A phenylalanine on a surface loop, with lysines and a proline nearby, marked the site on the target, a YbaK/aminoacyl-tRNA synthetase-associated domain-containing protein from Hyphomicrobiales. The binder was a nanobody. Structures and effects on binding came from calculation, not experiment.

Target: MPKTEADLMAFLAELGIAVSTIRHPPLYTVADSQALRGEIAGGHTKNLFLKDKKDNFFLVTVGEDAVVDLKQIHQLIGAASRVSFGKPEMLMELLGVTPGAVTVFGIVNDRENRVKLVLDKDLMDHSVINAHPLTNEATTSIAAADLIRFVEATGHDAAILKVSA

Starting nanobody: EVQLVESGGGLVQPGGSLRLSCAASGSTFNIYYQAWYRQAPGKGRELVAGIDMEGDTDYADSVKGRFTISRDNAKNTLYLQMNSLRPEDTAVYYCAFYKYSPYPRGYFEYWGQGTLVTVSS

Co-folded model of the target and the binder:
Amino acid sequence: MPKTEADLMAFLAELGIAVSTIRHPPLYTVADSQALRGEIAGGHTKNLFLKDKKDNFFLVTVGEDAVVDLKQIHQLIGAASRVSFGKPEMLMELLGVTPGAVTVFGIVNDRENRVKLVLDKDLMDHSVINAHPLTNEATTSIAAADLIRFVEATGHDAAILKVSA
Amino acid sequence: EVQLVESGGGLVQPGGSLRLSCAASGSTFNIYYQAWYRQAPGKGRELVAGIDMEGDTDYADSVKGRFTISRDNAKNTLYLQMNSLRPEDTAVYYCAFYKYSPYPRGYFEYWGQGTLVTVSS
């Protein structure tokens, strides 16, 4: 069973990580996100679930407005080939989310460490990071340092790389 | 917005063949995965076949060797050729297109209304 939002919050609490969470309607468009962004401080995220031809999987978390060159990103993140988007079935299997709810917090579901997490350098220059807590109907604010603690507690290394233009 | 319309379902005898079509209209740029799913009465929806941007295909074990997914990009149409049909293939078949748009940023999934396939003597 994939972890729920409640499971994520319990995991964070066990680590002593304080977060704040705001409820909202599902955010499907830039206009929806921009309205919310004006009310919540910090770096807002978008996520790309990518794979290479050898079925190495990557979750690349960048700022909401970041530009990512998908034709060149494989060289930056150490993929074995050019990347493509991971299939919805693999997204659910590895990160426990549907395409509409992809989030850095999904790494909590990757119990076998099959996904390499990449955090964009420009995103991590923010002191607070905003991401969906395994649902697209809420946004959770977490200190950047605490996000790293969370990632390490899941058994992953958070590679901080300049992947945005 | 992408709109999907399936066609080609119907009643067929065991061992027969059908070809399903999924015609897409609207903004079809940045589609990264296209798939056929099916749902038998009282069961969950399951993947039947998928095809990605590079043309790589995958199949459920239950249909390998009997079903073939293909597409015609000029017609914006996804196909499922179903051969050697069995009663257990009876289901409503749905096509799905998965899109990633960096502007206005997001993952989108689009579904057709479904087409019924009945395999019965």

Numbering ran sequentially along each chain, without an antibody scheme. Initially, binder Y32, Y100 and Y107 surrounded that phenylalanine, target F85. Binder Y33 and Y98 met target P88, while framework Y37 and L47 touched target E89. Each mutant altered the running best, at first this starting nanobody, and was compared with it.

## Mutant 1

M53E+E54D+P102F gave a predicted gain and became the running best. In CDR3, proline had only grazed target K46, whereas the larger F102 lay against K46 and L70. In CDR2, E53 reached target S84 where methionine had lacked steady contact, D54 kept the salt bridge to target K53, and unchanged D52 gained one to target K51. Both nonpolar packing and charge pairing may have contributed.

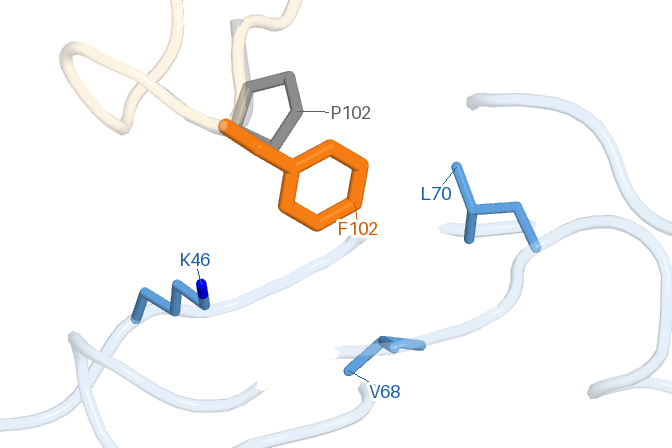
P102F near target K46, V68 and L70, with the old side chain gray, the new orange and target residues blue. Here and below, any dashes link polar atoms that lie close in one sampled model; the discussion ignores those that don't recur across predictions.

## Mutant 2

Y98D was strongly disfavored by the calculation. This CDR3 tyrosine had rested on target P88 and P99, and the mutant had no reliable pose. Proline rings suit an aromatic partner, so a short, charged aspartate probably fitted poorly.

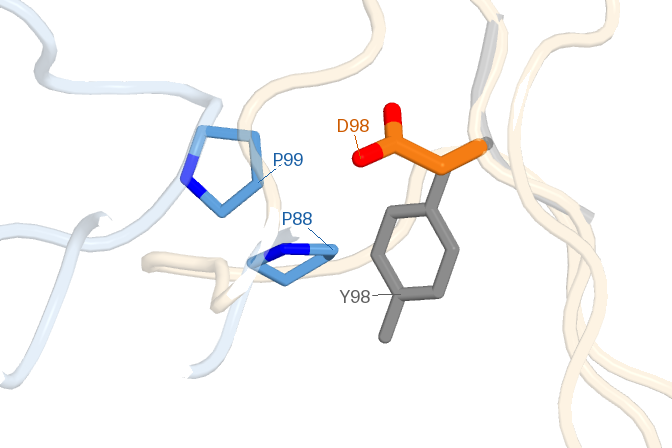
Y98D overlaid on the earlier pose, with target P88 and P99.

## Mutant 3

D58L+F102P+Y107S brought a large predicted loss and could not be placed confidently. It removed the CDR2 salt bridge to target K87, the ring against target L70, and a CDR3 tyrosine that had touched target F85, P99 and V102 while hydrogen-bonding to the N47 and F49 backbone. Any of these could have mattered.

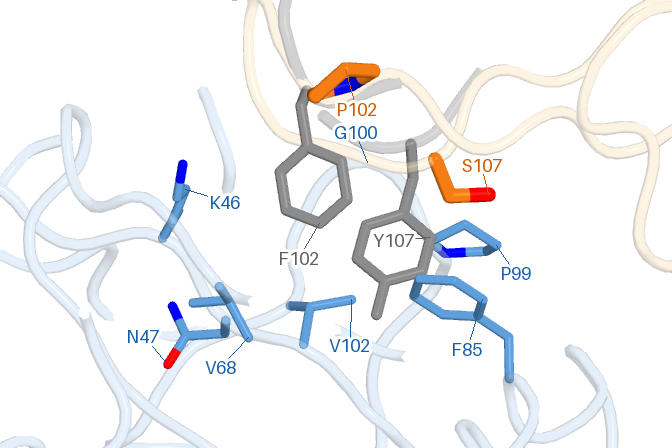
Y107S and F102P overlaid on the earlier pose, near target K46, N47, F85 and P99.

## Mutant 4

Y33F+D58E+Y103P was far inferior by the score, with an uncertain pose. In CDR1, Y33 had lain against target K87 and P88; D58 had paired with that lysine, and CDR3 Y103 had brushed target V30. A longer acid or a proline-constrained loop might have disturbed the fit.

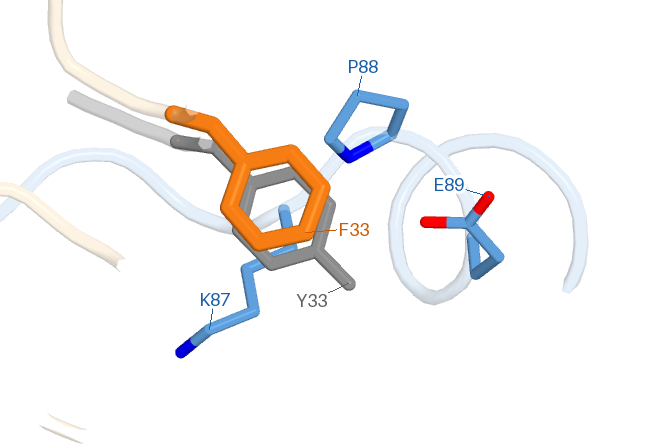
Y33F with target K87, P88 and E89.

## Mutant 5

Y33F alone was expected to reduce affinity. The ring still met target K87 and P88, and binder D54 even added a salt bridge to target K51 and a hydrogen bond to S84. The contacts did not explain the loss, though it suggested a role for the hydroxyl.

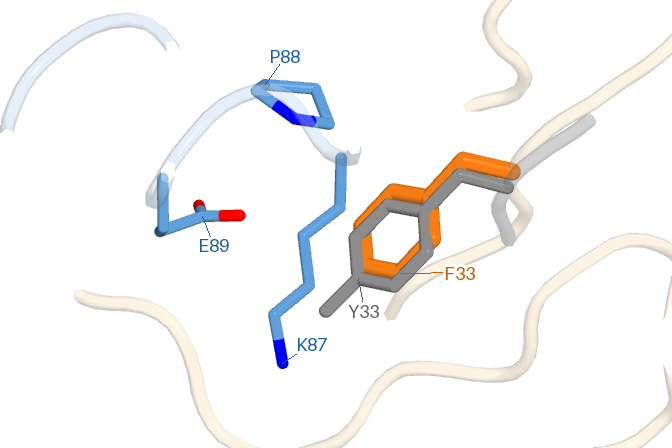
Y33F beside target K87, P88 and E89.

## Mutant 6

The calculation disfavored Y33W+P104Y+Y107F. W33 retained target K87 and P88. In CDR3, Y104 traded packing against target V30 for T29 and a backbone hydrogen bond to V30. F107 kept target F85 and P99 but lost V102 and the hydrogen bonds to N47 and F49. The missing hydroxyl was a plausible cause, though it was not tested alone.

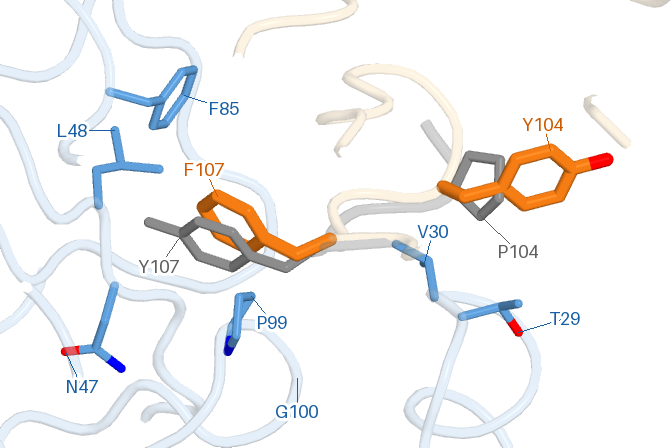
Y107F and P104Y near target T29, V30, N47, F85 and P99.

## Mutant 7

Y33M was expected to reduce affinity sharply. No dependable pose replaced the tyrosine's packing against target K87 and P88. Since phenylalanine had cost less, a flat ring seemed to suit this surface better than a flexible chain.

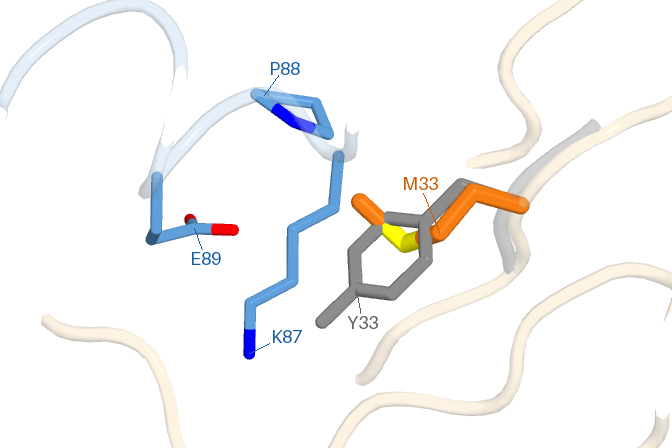
Y33M overlaid on the earlier pose, with target K87, P88 and E89.

## Mutant 8

Y100G produced a predicted loss. The CDR3 tyrosine had covered target L48 and F85, but glycine scarcely reached F85, and binder Y107 lost its hydrogen bond to target N47. Binder F102 gained contact with target F85 and a backbone hydrogen bond to K46, apparently too little to replace the ring.

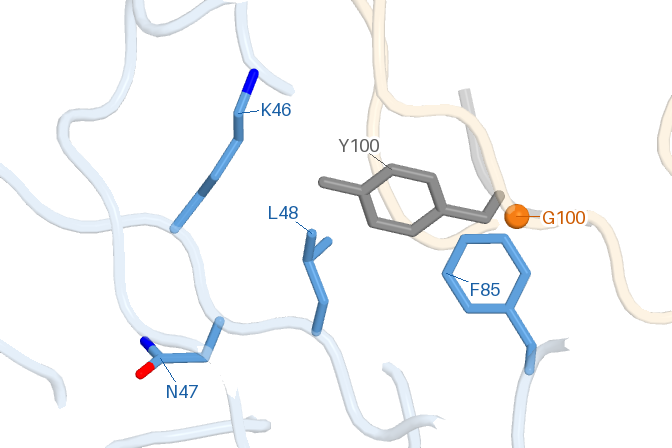
Y100G with target K46, N47, L48 and F85.

## Mutant 9

Y32L+F102W+R105S scored as far inferior and yielded no trustworthy pose. CDR1 lost its ring against target F85, a bulkier ring replaced the one beside target L70, and CDR3 gave up an arginine that had touched target K46 and formed a salt bridge with E64. Their effects could not be separated.

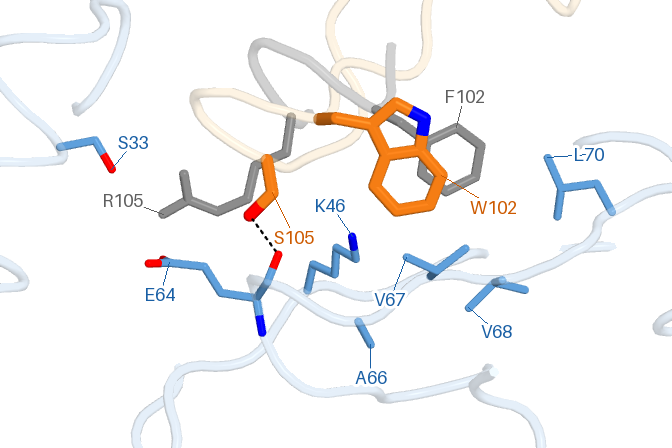
R105S and F102W near target K46, E64, V68 and L70.

## Mutant 10

For Y33F+Y100T+R105N, the predicted loss was large and the pose unresolved. Y33F had already been disfavored alone, threonine probably could not span target L48 and F85 as tyrosine had, and asparagine lacked the charge to pair with target E64.

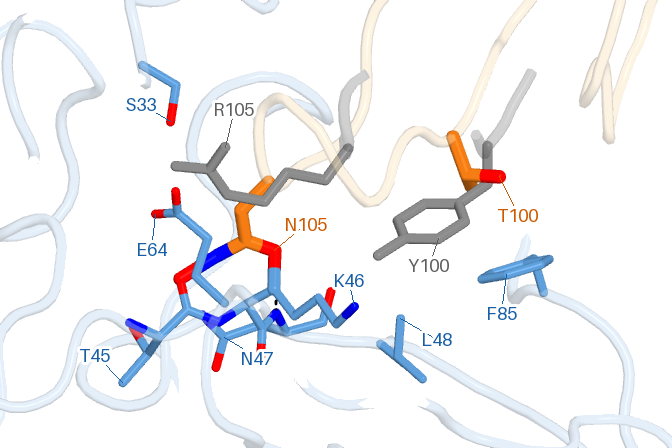
R105N and Y100T near target K46, L48, E64 and F85.

## Mutant 11

Y32W was heavily disfavored by the calculation, which found no convincing pose. Tyrosine had packed against target F85. Aromatic character alone was evidently insufficient, perhaps because the larger indole did not fit.

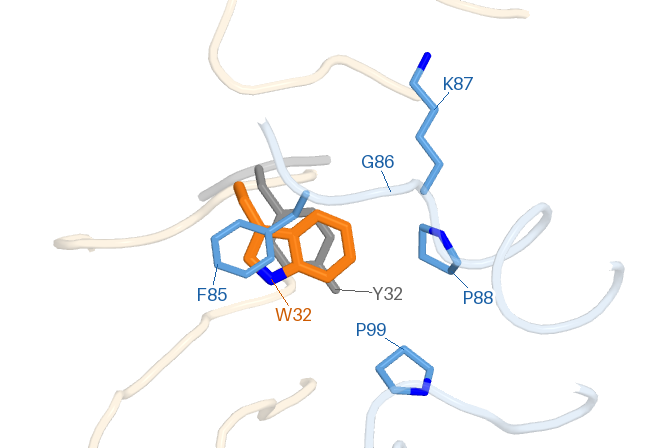
Y32W with target F85, G86, K87, P88 and P99.

## Mutant 12

Y33L+R105G+Y107F was expected to reduce affinity greatly, and its placement was uncertain. It removed the ring against target K87 and P88, the charge paired with target E64, and the hydroxyl near the target N47 and F49 backbone. Glycine may also have loosened CDR3.

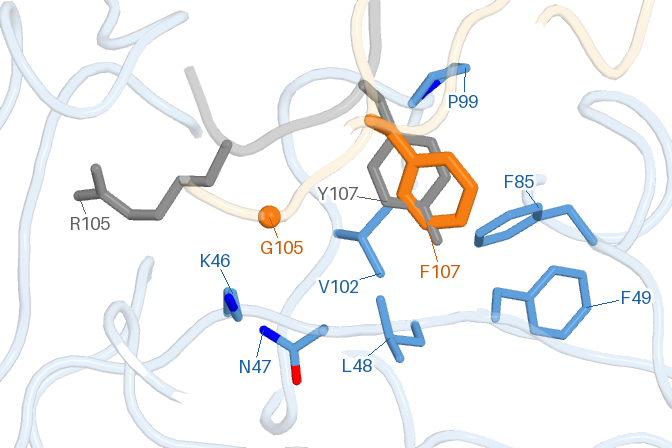
Y107F and R105G near target K46, N47, F49, F85 and P99.

## Mutant 13

E53I+D58E+R105S led to a steep predicted loss, without a credible pose. Isoleucine put a nonpolar group where glutamate had met polar target S84, the acid paired with target K87 grew longer, and serine could not form a salt bridge with target E64. No single cause was isolated.

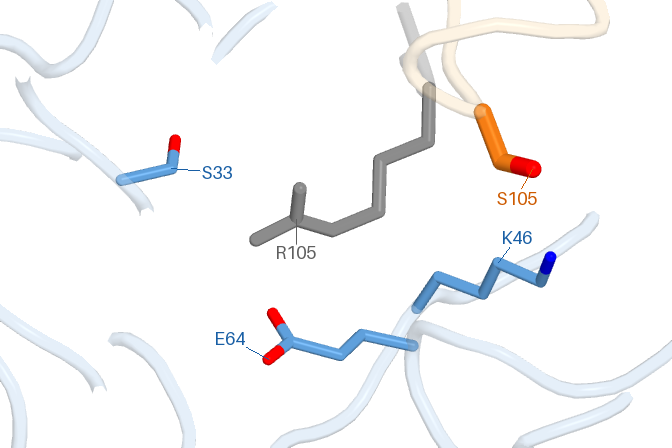
R105S overlaid on the earlier pose, with target S33, K46 and E64.

## Mutant 14

By the score, Y33F+P104V+Y107N was far inferior. F33 stayed on target K87 and P88, while V104 touched target T29 instead of V30. N107 kept only target P99, through packing and a new backbone hydrogen bond. Losing the tyrosine's contacts with target N47, F49, F85 and V102 probably contributed.

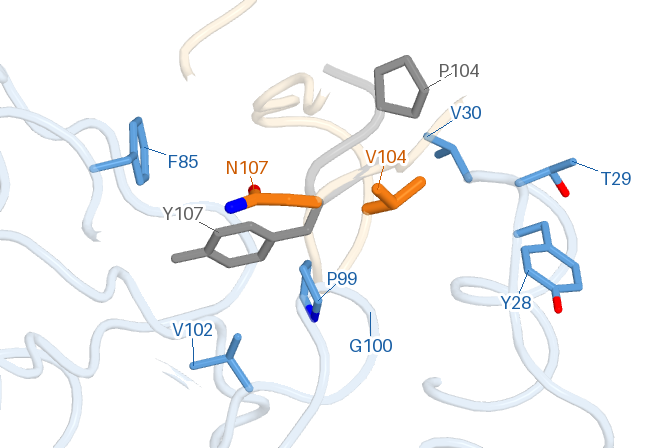
Y107N and P104V near target T29, V30, F85, P99 and V102.

## Mutant 15

Y32H+Y98D+Y107I showed a large predicted loss and no reliable pose. It replaced tyrosines that had together covered target F85, P88, P99 and V102. Y98D had been strongly disfavored alone, so little could be inferred about the other mutations.

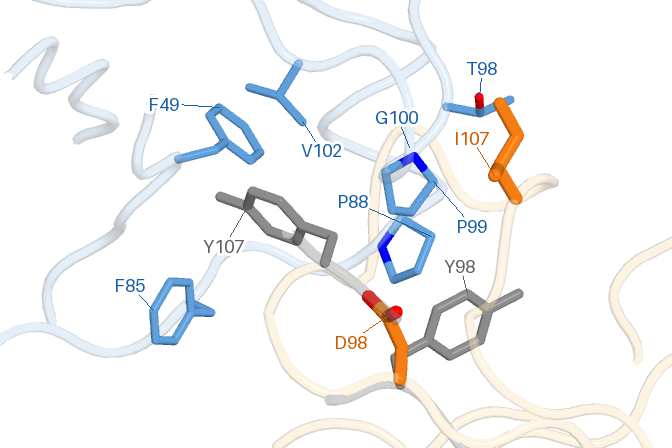
Y107I and Y98D overlaid on the earlier pose, near target F49, F85, P88 and P99.

## Mutant 16

F29S was favored by the calculation and was carried into the running best. Neither residue at this CDR1 position made steady contact with the target, so the contacts offered no explanation. An indirect effect on loop shape was possible.

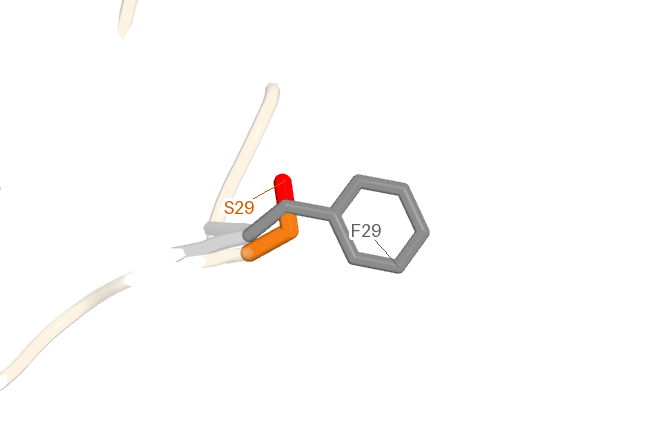
F29S, with no target residue close enough to draw.

## Mutant 17

R105P was expected to enhance affinity and joined the running best. Arginine had formed salt bridges with target E64 and D65 and a hydrogen bond to the E64 backbone, but sat near the like charges of target R37 and K46. Proline instead packed against target V30 and K46, and binder F102 gained target L48. Relieved repulsion and a stiffer loop may have outweighed the lost bonds. Serine, asparagine and glycine had also removed the charge, but only alongside other mutations.

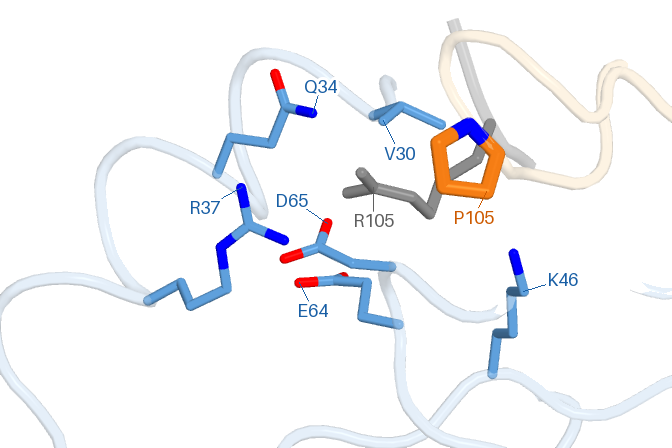
R105P with target V30, Q34, R37, K46, E64 and D65.

## What the target favored

The best design overall, F29S+M53E+E54D+P102F+R105P, had a confidently modelled interface and a large predicted gain over the start.

Final nanobody: EVQLVESGGGLVQPGGSLRLSCAASGSTSNIYYQAWYRQAPGKGRELVAGIDEDGDTDYADSVKGRFTISRDNAKNTLYLQMNSLRPEDTAVYYCAFYKYSFYPPGYFEYWGQGTLVTVSS

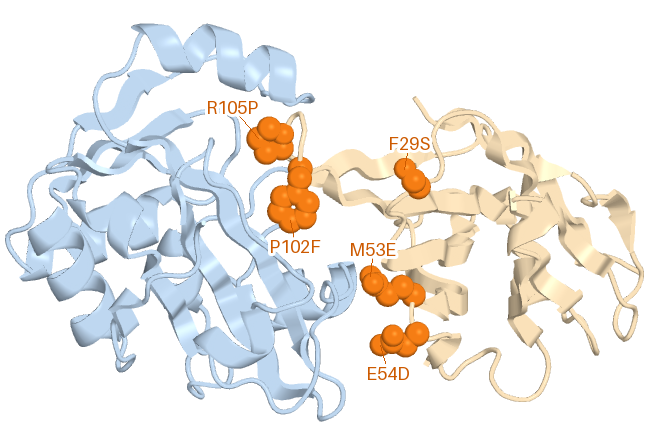
The final complex, target pale blue and binder pale orange, with changed side chains as orange spheres.

The predictions favored tyrosines at binder positions 32, 33, 98 and 100, covering target L48, F85, K87, P88 and P99. Binder Y107 combined nonpolar packing with hydrogen bonds to the target N47 and F49 backbone, though it was never changed alone.

Around this core, the favored design placed binder F102 against target L48 and L70, and binder P104 and P105 against target V30. Its acids D52, D54 and D58 paired with target K51, K53 and K87, and E53 met target S84. Framework Y37 and L47 held target E89 but went untested. Serine was preferred to phenylalanine at binder position 29.

The calculations argued against enlarging Y32, removing the ring or hydroxyl of Y33, putting an acid at 98, or stripping the side chain from 100. At 105 they preferred proline to an arginine whose salt bridges came with positive target residues close by.